Engineer: The surface this nanobody covers is a patch of strands and loops, edged by a helix, on a bacterial MaoC-like domain-containing protein.

The target sequence is: MSRGISDRVVGDALSGFERLVTQDRVNAYAEASGDHNPIHLDEAYASTSQFGTRIAHGMLSLALVAEMLAIEFPNTWHSGGKLKVRFTAPIFPGETVTTYGEITSIDVIGDETGGVRTATCTVGCKKPDGTDAVTGRATVPLE

The starting binder is: DVQLQASGGGSVQAGGSLRLSCVASQNISDMNQVGWYRQVPGSQRERVALILFRHLFYAGSVEGRFTISRDNAKNSIYLQMNNLKPEDSAVYYCRARGDDLYWGQGTQVTVSS

Co-folded model of the target and the binder:
């Protein structure tokens, strides 16, 4: 009966979140993933790169977007969600980034014997200056 | 449970301005997303403007003409609409989201040429 709760519609913004990307988080990701490229870990090495300092792993930013999708669609994301991303700018340790998304269409996907309402979403992660670090497209069943 | 009440719609000539207001029944400072959507009969509802934390999103058709803002002390969300065009005519809905999602009732905006 609450007017503040509704079914999903095209144009709905997903529940985004902020995340401070510390060097400690980057180090933890390196340990968990096995990706110890010095561009992420060694300031002396990274200072000679095109980036001029250490950067977070691209896959870390994808993981943040996936986390938002899992939070938004807790019952269906893991079983039927799909995500494709493009990395568009580096995240520097110390930046607070913001995940965002929007439902751009809702379609019935499946054959004539059983279709599933499926949302298509544009998603991404913004740096503090508003530049996208990652952009992408997700599909998720709505059940 | 949060109730959102939108107001400020009306009729205006092209080139004119309107300011929409949306008042929440309780504190919404914890809601990290607030926005305005619009719908023309027979079309899907579309996002017009959104505040997500510190980031502003505008539909391309309104960028530079519309400004979204919020006043947490007044539990209010605003949409300043300048240089209005006939294609801006629609029912406008406010929206707020934290853990839960809330929609306001619509307010009609009619822009005549």
């Amino acid at each position: 009966m609450s007017r503040g709760i509704s079914d999903r519609v095209v144009g709905d913004a997903l529940s985004g979140f902020e995340r401070l990307v510390t060097q400690d988080r980057v180090n933890a990701y390196a340990e968990a993933s096995g990706d110890h490229n010095p561009i992420h870990l060694d300031e002396a090495y990274a200072s000679t790169s095109q980036f001029g300092t250490r950067i977070a792993h691209g896959m870390l930013s994808l993981a943040l977007v996936a986390e938002m999708l899992a939070i938004e669609f807790p019952n269906t994301w893991h079983s039927g969600g799909k995500l494709k991303v493009r990395f568009t700018a580096p995240i520097f340790p110390g930046e607070t980034v913001t995940t965002y998304g929007e439902i751009t269409s809702i379609d019935v996907i499946g054959d004539e014997t059983g279709g599933v309402r499926t949302a298509t979403c544009t998603v991404g992660c913004k740096k503090p200056d508003g530049t996208d670090a990652v952009t992408g497209r997700a599909t998720v069943p709505l059940e | 449970d949060v109730q959102l009440q939108a107001s400020g719609g009306g009729s205006v000539q092209a080139g004119g301005s309107l300011r929409l207001s949306c008042v929440a029944s309780q504190n919404i400072s914890d809601m990290n997303q607030v926005g305005w959507y619009r719908q023309v009969p027979g079309s899907q509802r579309e996002r017009v403007a959104l505040i997500l934390f510190r980031h502003l999103f505008y539909a391309g058709s309104v960028e530079g003409r519309f400004t979204i803002s919020r006043d947490n002390a007044k539990n209010s969300i605003y949409l300043q609409m300048n240089n209005l065009k006939p294609e801006d005519s629609a029912v406008y809905y406010c929206r707020a989201r934290g853990d839960d999602l809330y929609w306001g009732q619509g307010t009609q905006v009619t822009v005549s040429s």

Analyst: All structures and binding effects here are computed predictions, not experimental findings. Numbering runs sequentially along each chain, without an antibody scheme. Each variant is made from the template, meaning the best design so far.

Engineer: How does the variant with F53->Y and F57->H stack up against the starting template?

Analyst: Far behind it in predicted binding. In the template's CDR2, F53 rests against target F17, E18 and T98, and F57 against target Y100 and K126. The variant has no reliable pose. More polar rings may suit this packing poorly, but neither edit can be blamed alone.

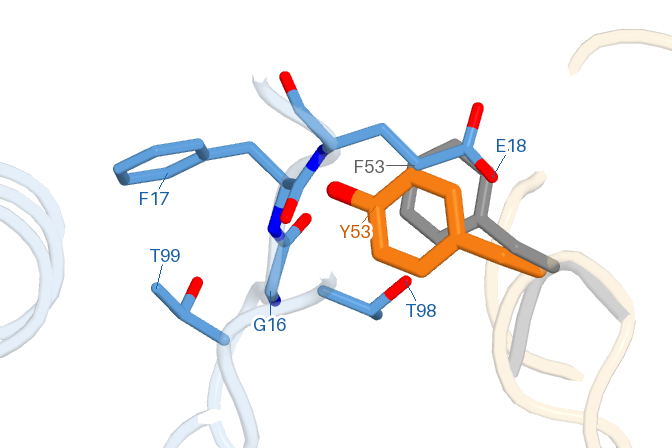
F53->Y is overlaid on the template's pose near target F17, E18 and T98, with the old side chain gray, the new one orange and target residues blue. In every panel, a dashed line is a polar contact in that particular model; only those that persist from model to model count as bonds in the text.

Engineer: True or false: R97->S would cost the binder some of its binding.

Analyst: True, the predicted loss is large. R97 in CDR3 forms a salt bridge with target E72, hydrogen-bonds to the target's A13 backbone and lies against its S15. Serine lacks both the charge and the reach, which probably explains why the variant cannot be placed with confidence.

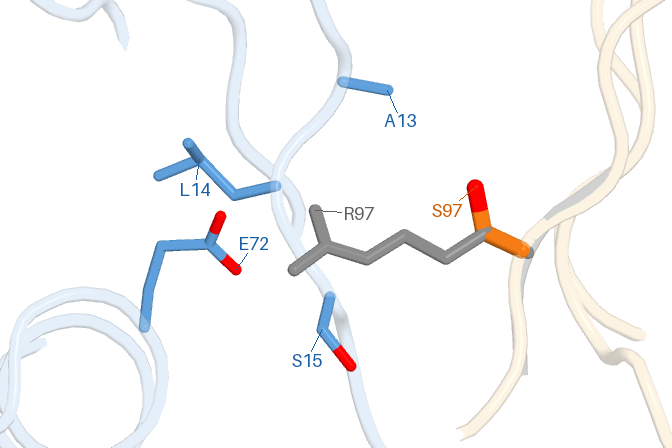
R97->S is overlaid on the template's pose beside target A13, S15 and E72.

Engineer: Do L52->I and L101->T strengthen or weaken the complex?

Analyst: They weaken it greatly in the prediction, leaving no dependable pose. Binder L52 in CDR2 sits against target T98 and Y100, whereas L101 in CDR3 only grazes target G4 and I5. Isoleucine branches closer to the backbone and might fit that strand badly, though the edits are not separated.

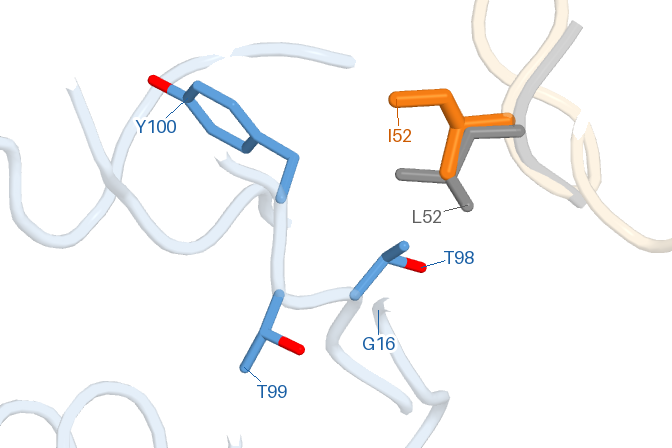
L52->I is shown with target G16, T98 and Y100.

Engineer: Would you classify binding after F53->L and R97->H as increased, decreased or unchanged?

Analyst: Sharply decreased, as modelled, and the binder's placement becomes uncertain. Leucine removes the ring lying on target F17 and E18, while histidine is shorter than arginine and mostly neutral, an unlikely partner for target E72. Either edit could account for the loss.

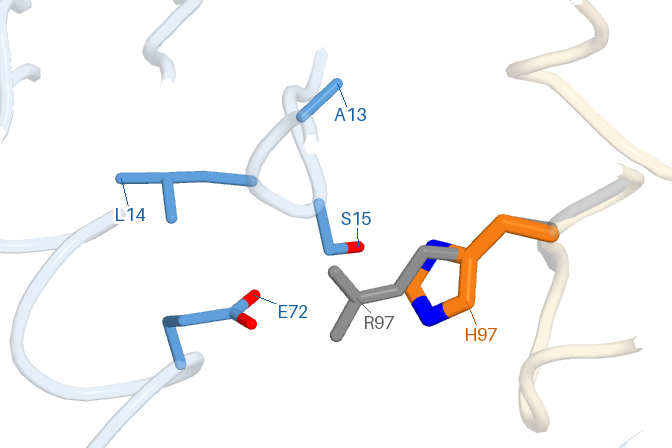
R97->H is overlaid on the template's pose near target A13, S15 and E72.

Engineer: Characterise the effect of H55->E.

Analyst: Very unfavourable: predicted binding suffers. H55 in CDR2 hydrogen-bonds to target T98 and nestles against that residue and the target's K126 and P128. Glutamate yields no trustworthy pose, suggesting that a negative charge near the lysine cannot replace the ring's fit and hydrogen bond.

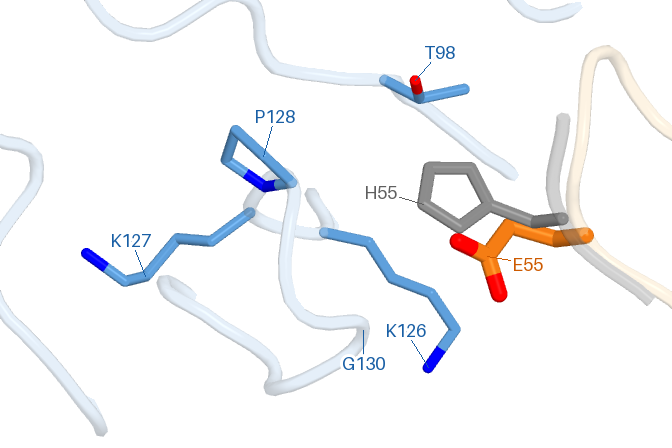
H55->E is shown among target T98, K126 and P128.

Engineer: What is the expected affinity change for D99->S with Y102->F?

Analyst: An expected increase, so this variant becomes the template. Neither CDR3 residue holds a steady target contact beforehand. Afterwards binder S99 still has none, and F102 just brushes target M1. The edits remove a charge and an aromatic hydroxyl, but the contacts do not explain the gain.

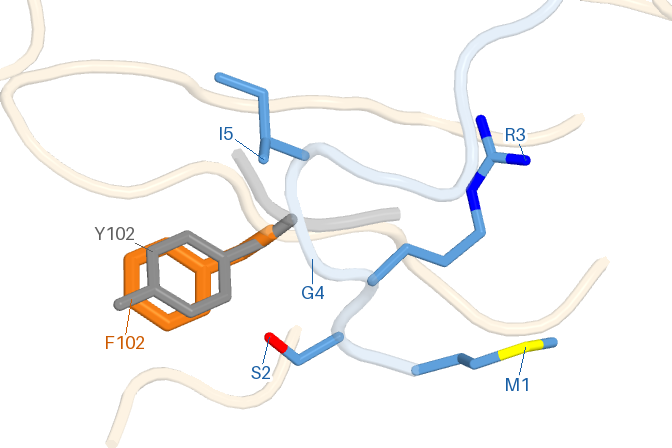
Y102->F is shown beside target M1 through I5.

Engineer: How does L52->V with F57->H compare with this template?

Analyst: It falls far behind in computed binding, with no convincing pose. Binder L52 and F57 both lean on target Y100. Shortening one and making the other smaller and more polar may strip away the packing around that tyrosine, though their shares are unknown.

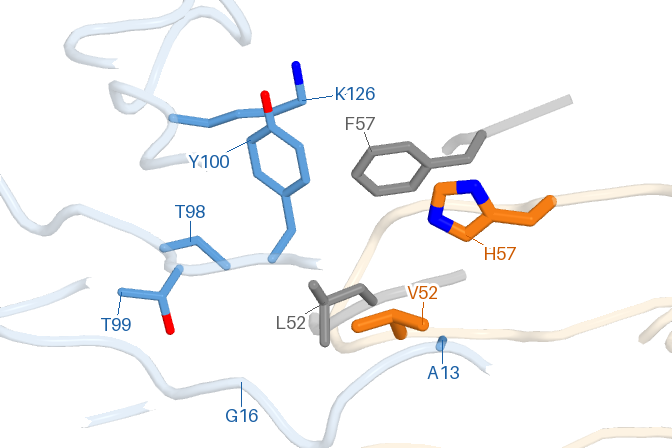
L52->V and F57->H are shown with target T98, Y100 and K126.

Engineer: True or false: L52->F with G98->A would cost some binding.

Analyst: True, predicted binding drops. Binder F52 keeps target T98 and Y100 and adds S15, while binder A98 loses glycine's light touch on that serine. New contacts appear elsewhere, including a salt bridge from binder R54 to target E18. However, binder Y37 and R95 lose their hydrogen bonds to the target's A13 backbone, and binder L50 loses its packing there. The added bulk may shift the binder off that loop.

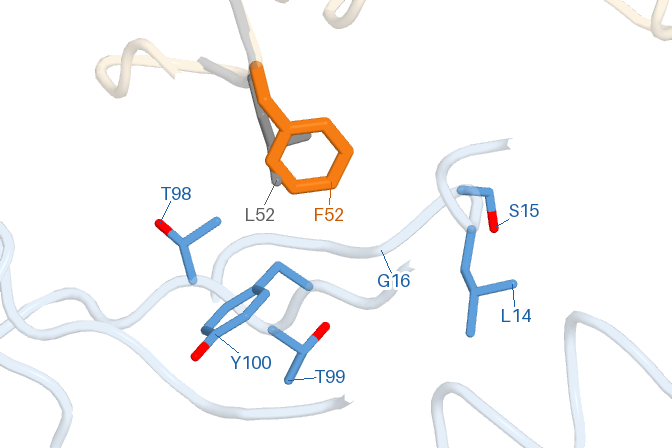
L52->F is shown near target S15, T98 and Y100.

Engineer: Does R54->K strengthen or weaken the complex?

Analyst: It does neither appreciably in the prediction, so the template stays. At this CDR2 position, arginine skims target P128 and lysine settles against it. The positive charge is preserved, and the closer contact seems to add little.

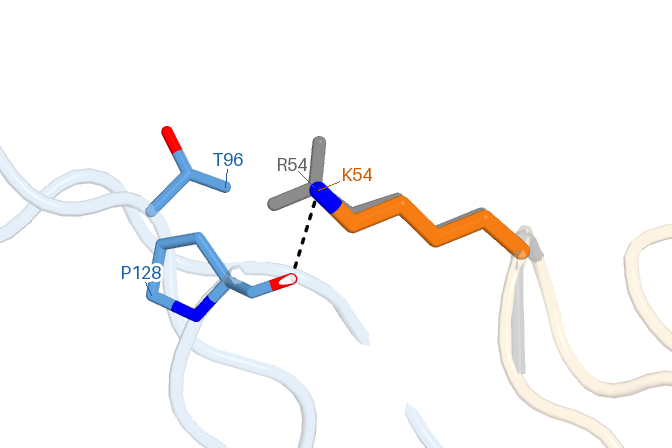
R54->K is shown with target T96 and P128.

Engineer: Classify the effect of R97->K on binding.

Analyst: Greatly decreased, by prediction. Lysine hydrogen-bonds to target S15 but loses the salt bridge to target E72 and the bond to the target's A13 backbone. A new salt bridge between binder R54 and target E18 does not compensate. Charge alone appears insufficient: arginine's longer reach and forked tip probably let it engage loop and helix together.

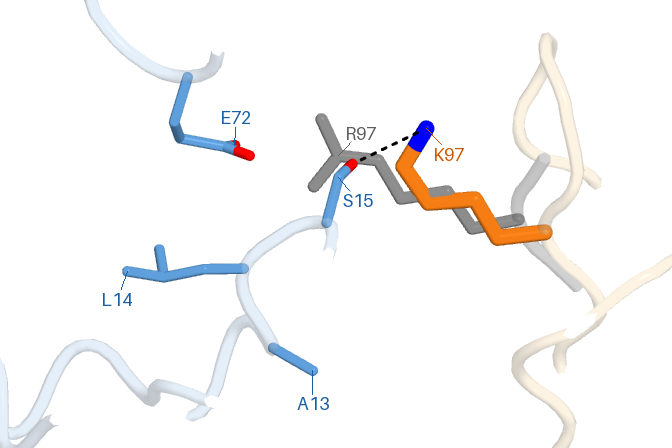
R97->K is shown beside target A13, S15 and E72.

Engineer: How would you characterise R95->Y?

Analyst: Favourable: modelled binding improves, and the edit joins the template. Arginine at this CDR3 position hydrogen-bonds to the target's A13 backbone, whereas tyrosine hardly touches that residue. Elsewhere, framework R45 gains a salt bridge with target D12 and binder L52 gains packing against target G16, while binder L50 leaves target A13. The benefit may come from this rearrangement more than from tyrosine's own contact.

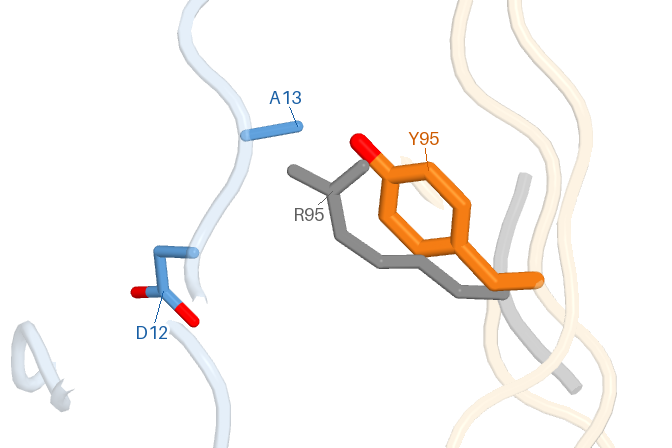
R95->Y is shown with target D12 and A13.

Engineer: What affinity change is expected for R54->K on this template?

Analyst: None to speak of is predicted, and the edit is not kept. Here binder R54 has a salt bridge with target E18. Lysine gives that up to lie against target P128 and hydrogen-bond to its backbone, apparently an even trade.

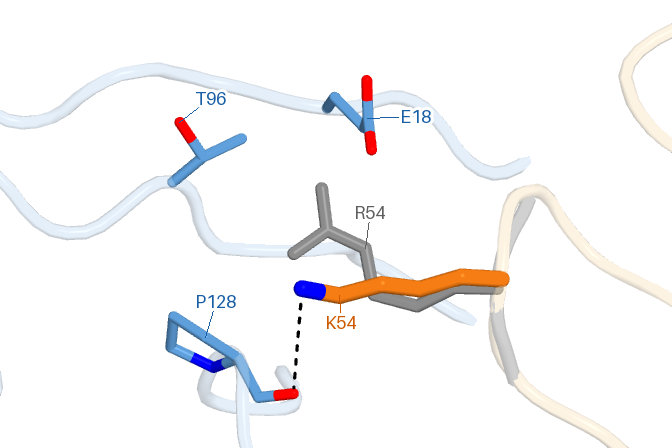
R54->K is shown near target E18, T96 and P128.

Engineer: Where does H55->L with L101->A stand against the template?

Analyst: Far behind on predicted binding. Binder L55 still meets target T98 and K126, but loses the hydrogen bond to T98 and the contact with target P128. Binder position 101 grazes target S2 either way. Although binder Y95 now rests on target A13, binder Y37 loses its bond there and L52 leaves target G16. Losing the histidine is the likelier cause, though this pair cannot prove it.

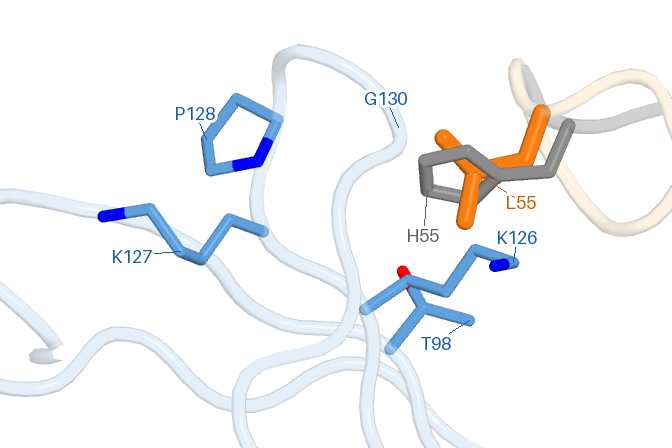
H55->L is shown among target T98, K126 and P128.

Engineer: True or false: L52->E with D100->S would cost binding.

Analyst: True, the computed loss is large, and no credible pose emerges. Binder D100 has no lasting target contact, but L52 fits against target G16, T98 and Y100. Burying a carboxylate there without a countercharge is probably costly, making glutamate the main suspect.

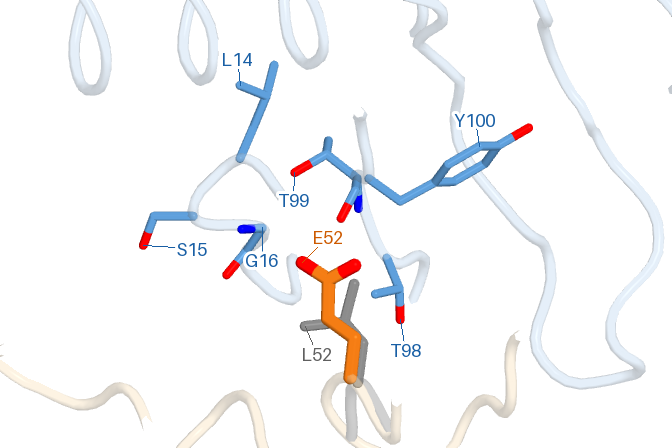
L52->E is overlaid on the template's pose near target G16, T98 and Y100.

Engineer: Does D30->G make the complex stronger or weaker?

Analyst: Neither, as modelled, so the template stands. This CDR1 position has no steady target contact with either residue, which may explain its tolerance. Framework R47 loses its packing against target E102 without evident cost.

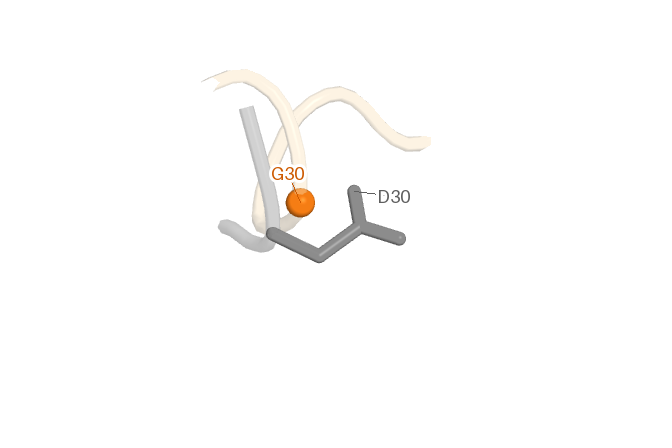
D30->G is shown with no target residue close enough to draw.

Engineer: Is binding increased, decreased or unchanged by D100->N with F102->H?

Analyst: Essentially unchanged in the prediction, and neither edit is carried forward. Binder position 100 still makes no stable contact, and histidine brushes target S2 just as phenylalanine does. These CDR3 positions seem peripheral enough to accept some change in charge and polarity.

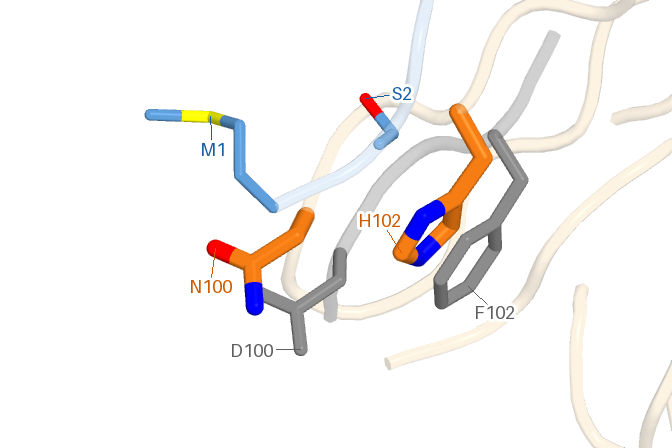
F102->H and D100->N are shown with target M1 and S2.

Engineer: Characterise F53->Y together with R97->K.

Analyst: Unfavourable: predicted binding suffers. Binder Y53 preserves the packing against target F17 and E18. Binder K97 still touches target S15, but loses arginine's links to target E72 and the A13 backbone. Since R97->K is also harmful alone on an earlier template, it is the more plausible cause.

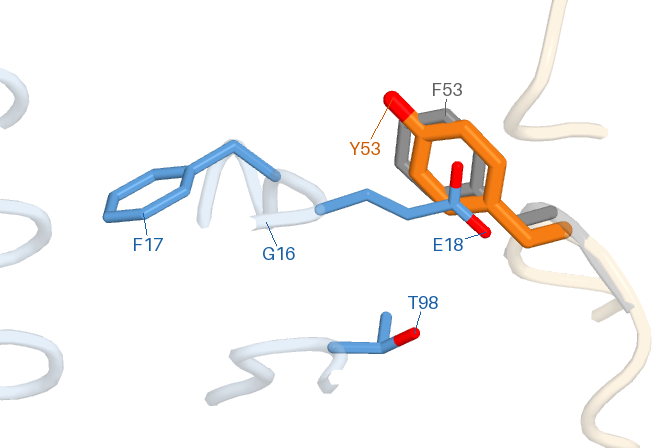
F53->Y is shown beside target F17, E18 and T98.

Engineer: What is the expected affinity change for R54->K with L101->I?

Analyst: A predicted increase, and both edits enter the template. Binder K54 again trades the salt bridge with target E18 for packing and a backbone hydrogen bond at target P128. Binder L101 only skims target S2, whereas I101 sits against target I5. Because R54->K alone is neutral on the same template, this hydrophobic contact probably supplies the gain, although it might depend on the lysine.

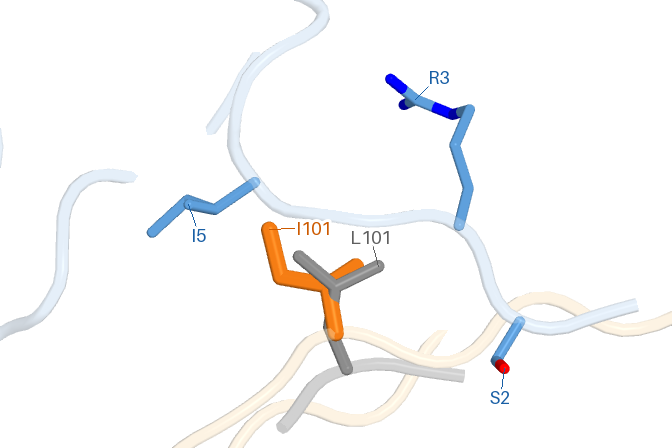
L101->I is shown with target S2, R3 and I5.

Engineer: Which design is best overall?

Analyst: The one carrying R54->K, R95->Y, D99->S, L101->I and Y102->F. It is predicted to bind far better than the start, with moderate confidence in its modelled interface.

Its sequence is: DVQLQASGGGSVQAGGSLRLSCVASQNISDMNQVGWYRQVPGSQRERVALILFKHLFYAGSVEGRFTISRDNAKNSIYLQMNNLKPEDSAVYYCYARGSDIFWGQGTQVTVSS

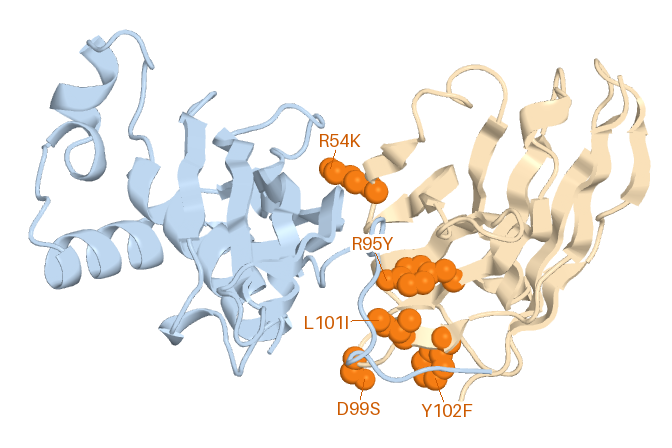
The whole final complex shows the target in pale blue, the binder in pale orange and the side chains that differ from the start as orange spheres.

Engineer: So what does this target want from a binder?

Analyst: The predictions favour arginine at binder position 97, linking the target's A13 backbone to its E72, and histidine at binder position 55, combining packing with a hydrogen bond to target T98. Across the target's strands they favour the binder's hydrophobic L52, F53 and F57, though that evidence comes from paired edits. Binder Q33 and Y37 hold the backbone of a target loop, while framework R45 and R47 pair with target D12 and E102, but no edit tests those binder positions.

The predicted gains lie around this core, in the binder's CDR3: tyrosine at 95, the S99 and F102 pair, and isoleucine at 101 facing target I5. Binder position 54 accepts arginine or lysine, and positions 30, 100 and 102 show some latitude. The predictions argue against replacing binder R97, even with lysine, or giving up H55. More tentatively, they discourage changing the shape or charge of binder L52, or putting a smaller polar ring in place of F57.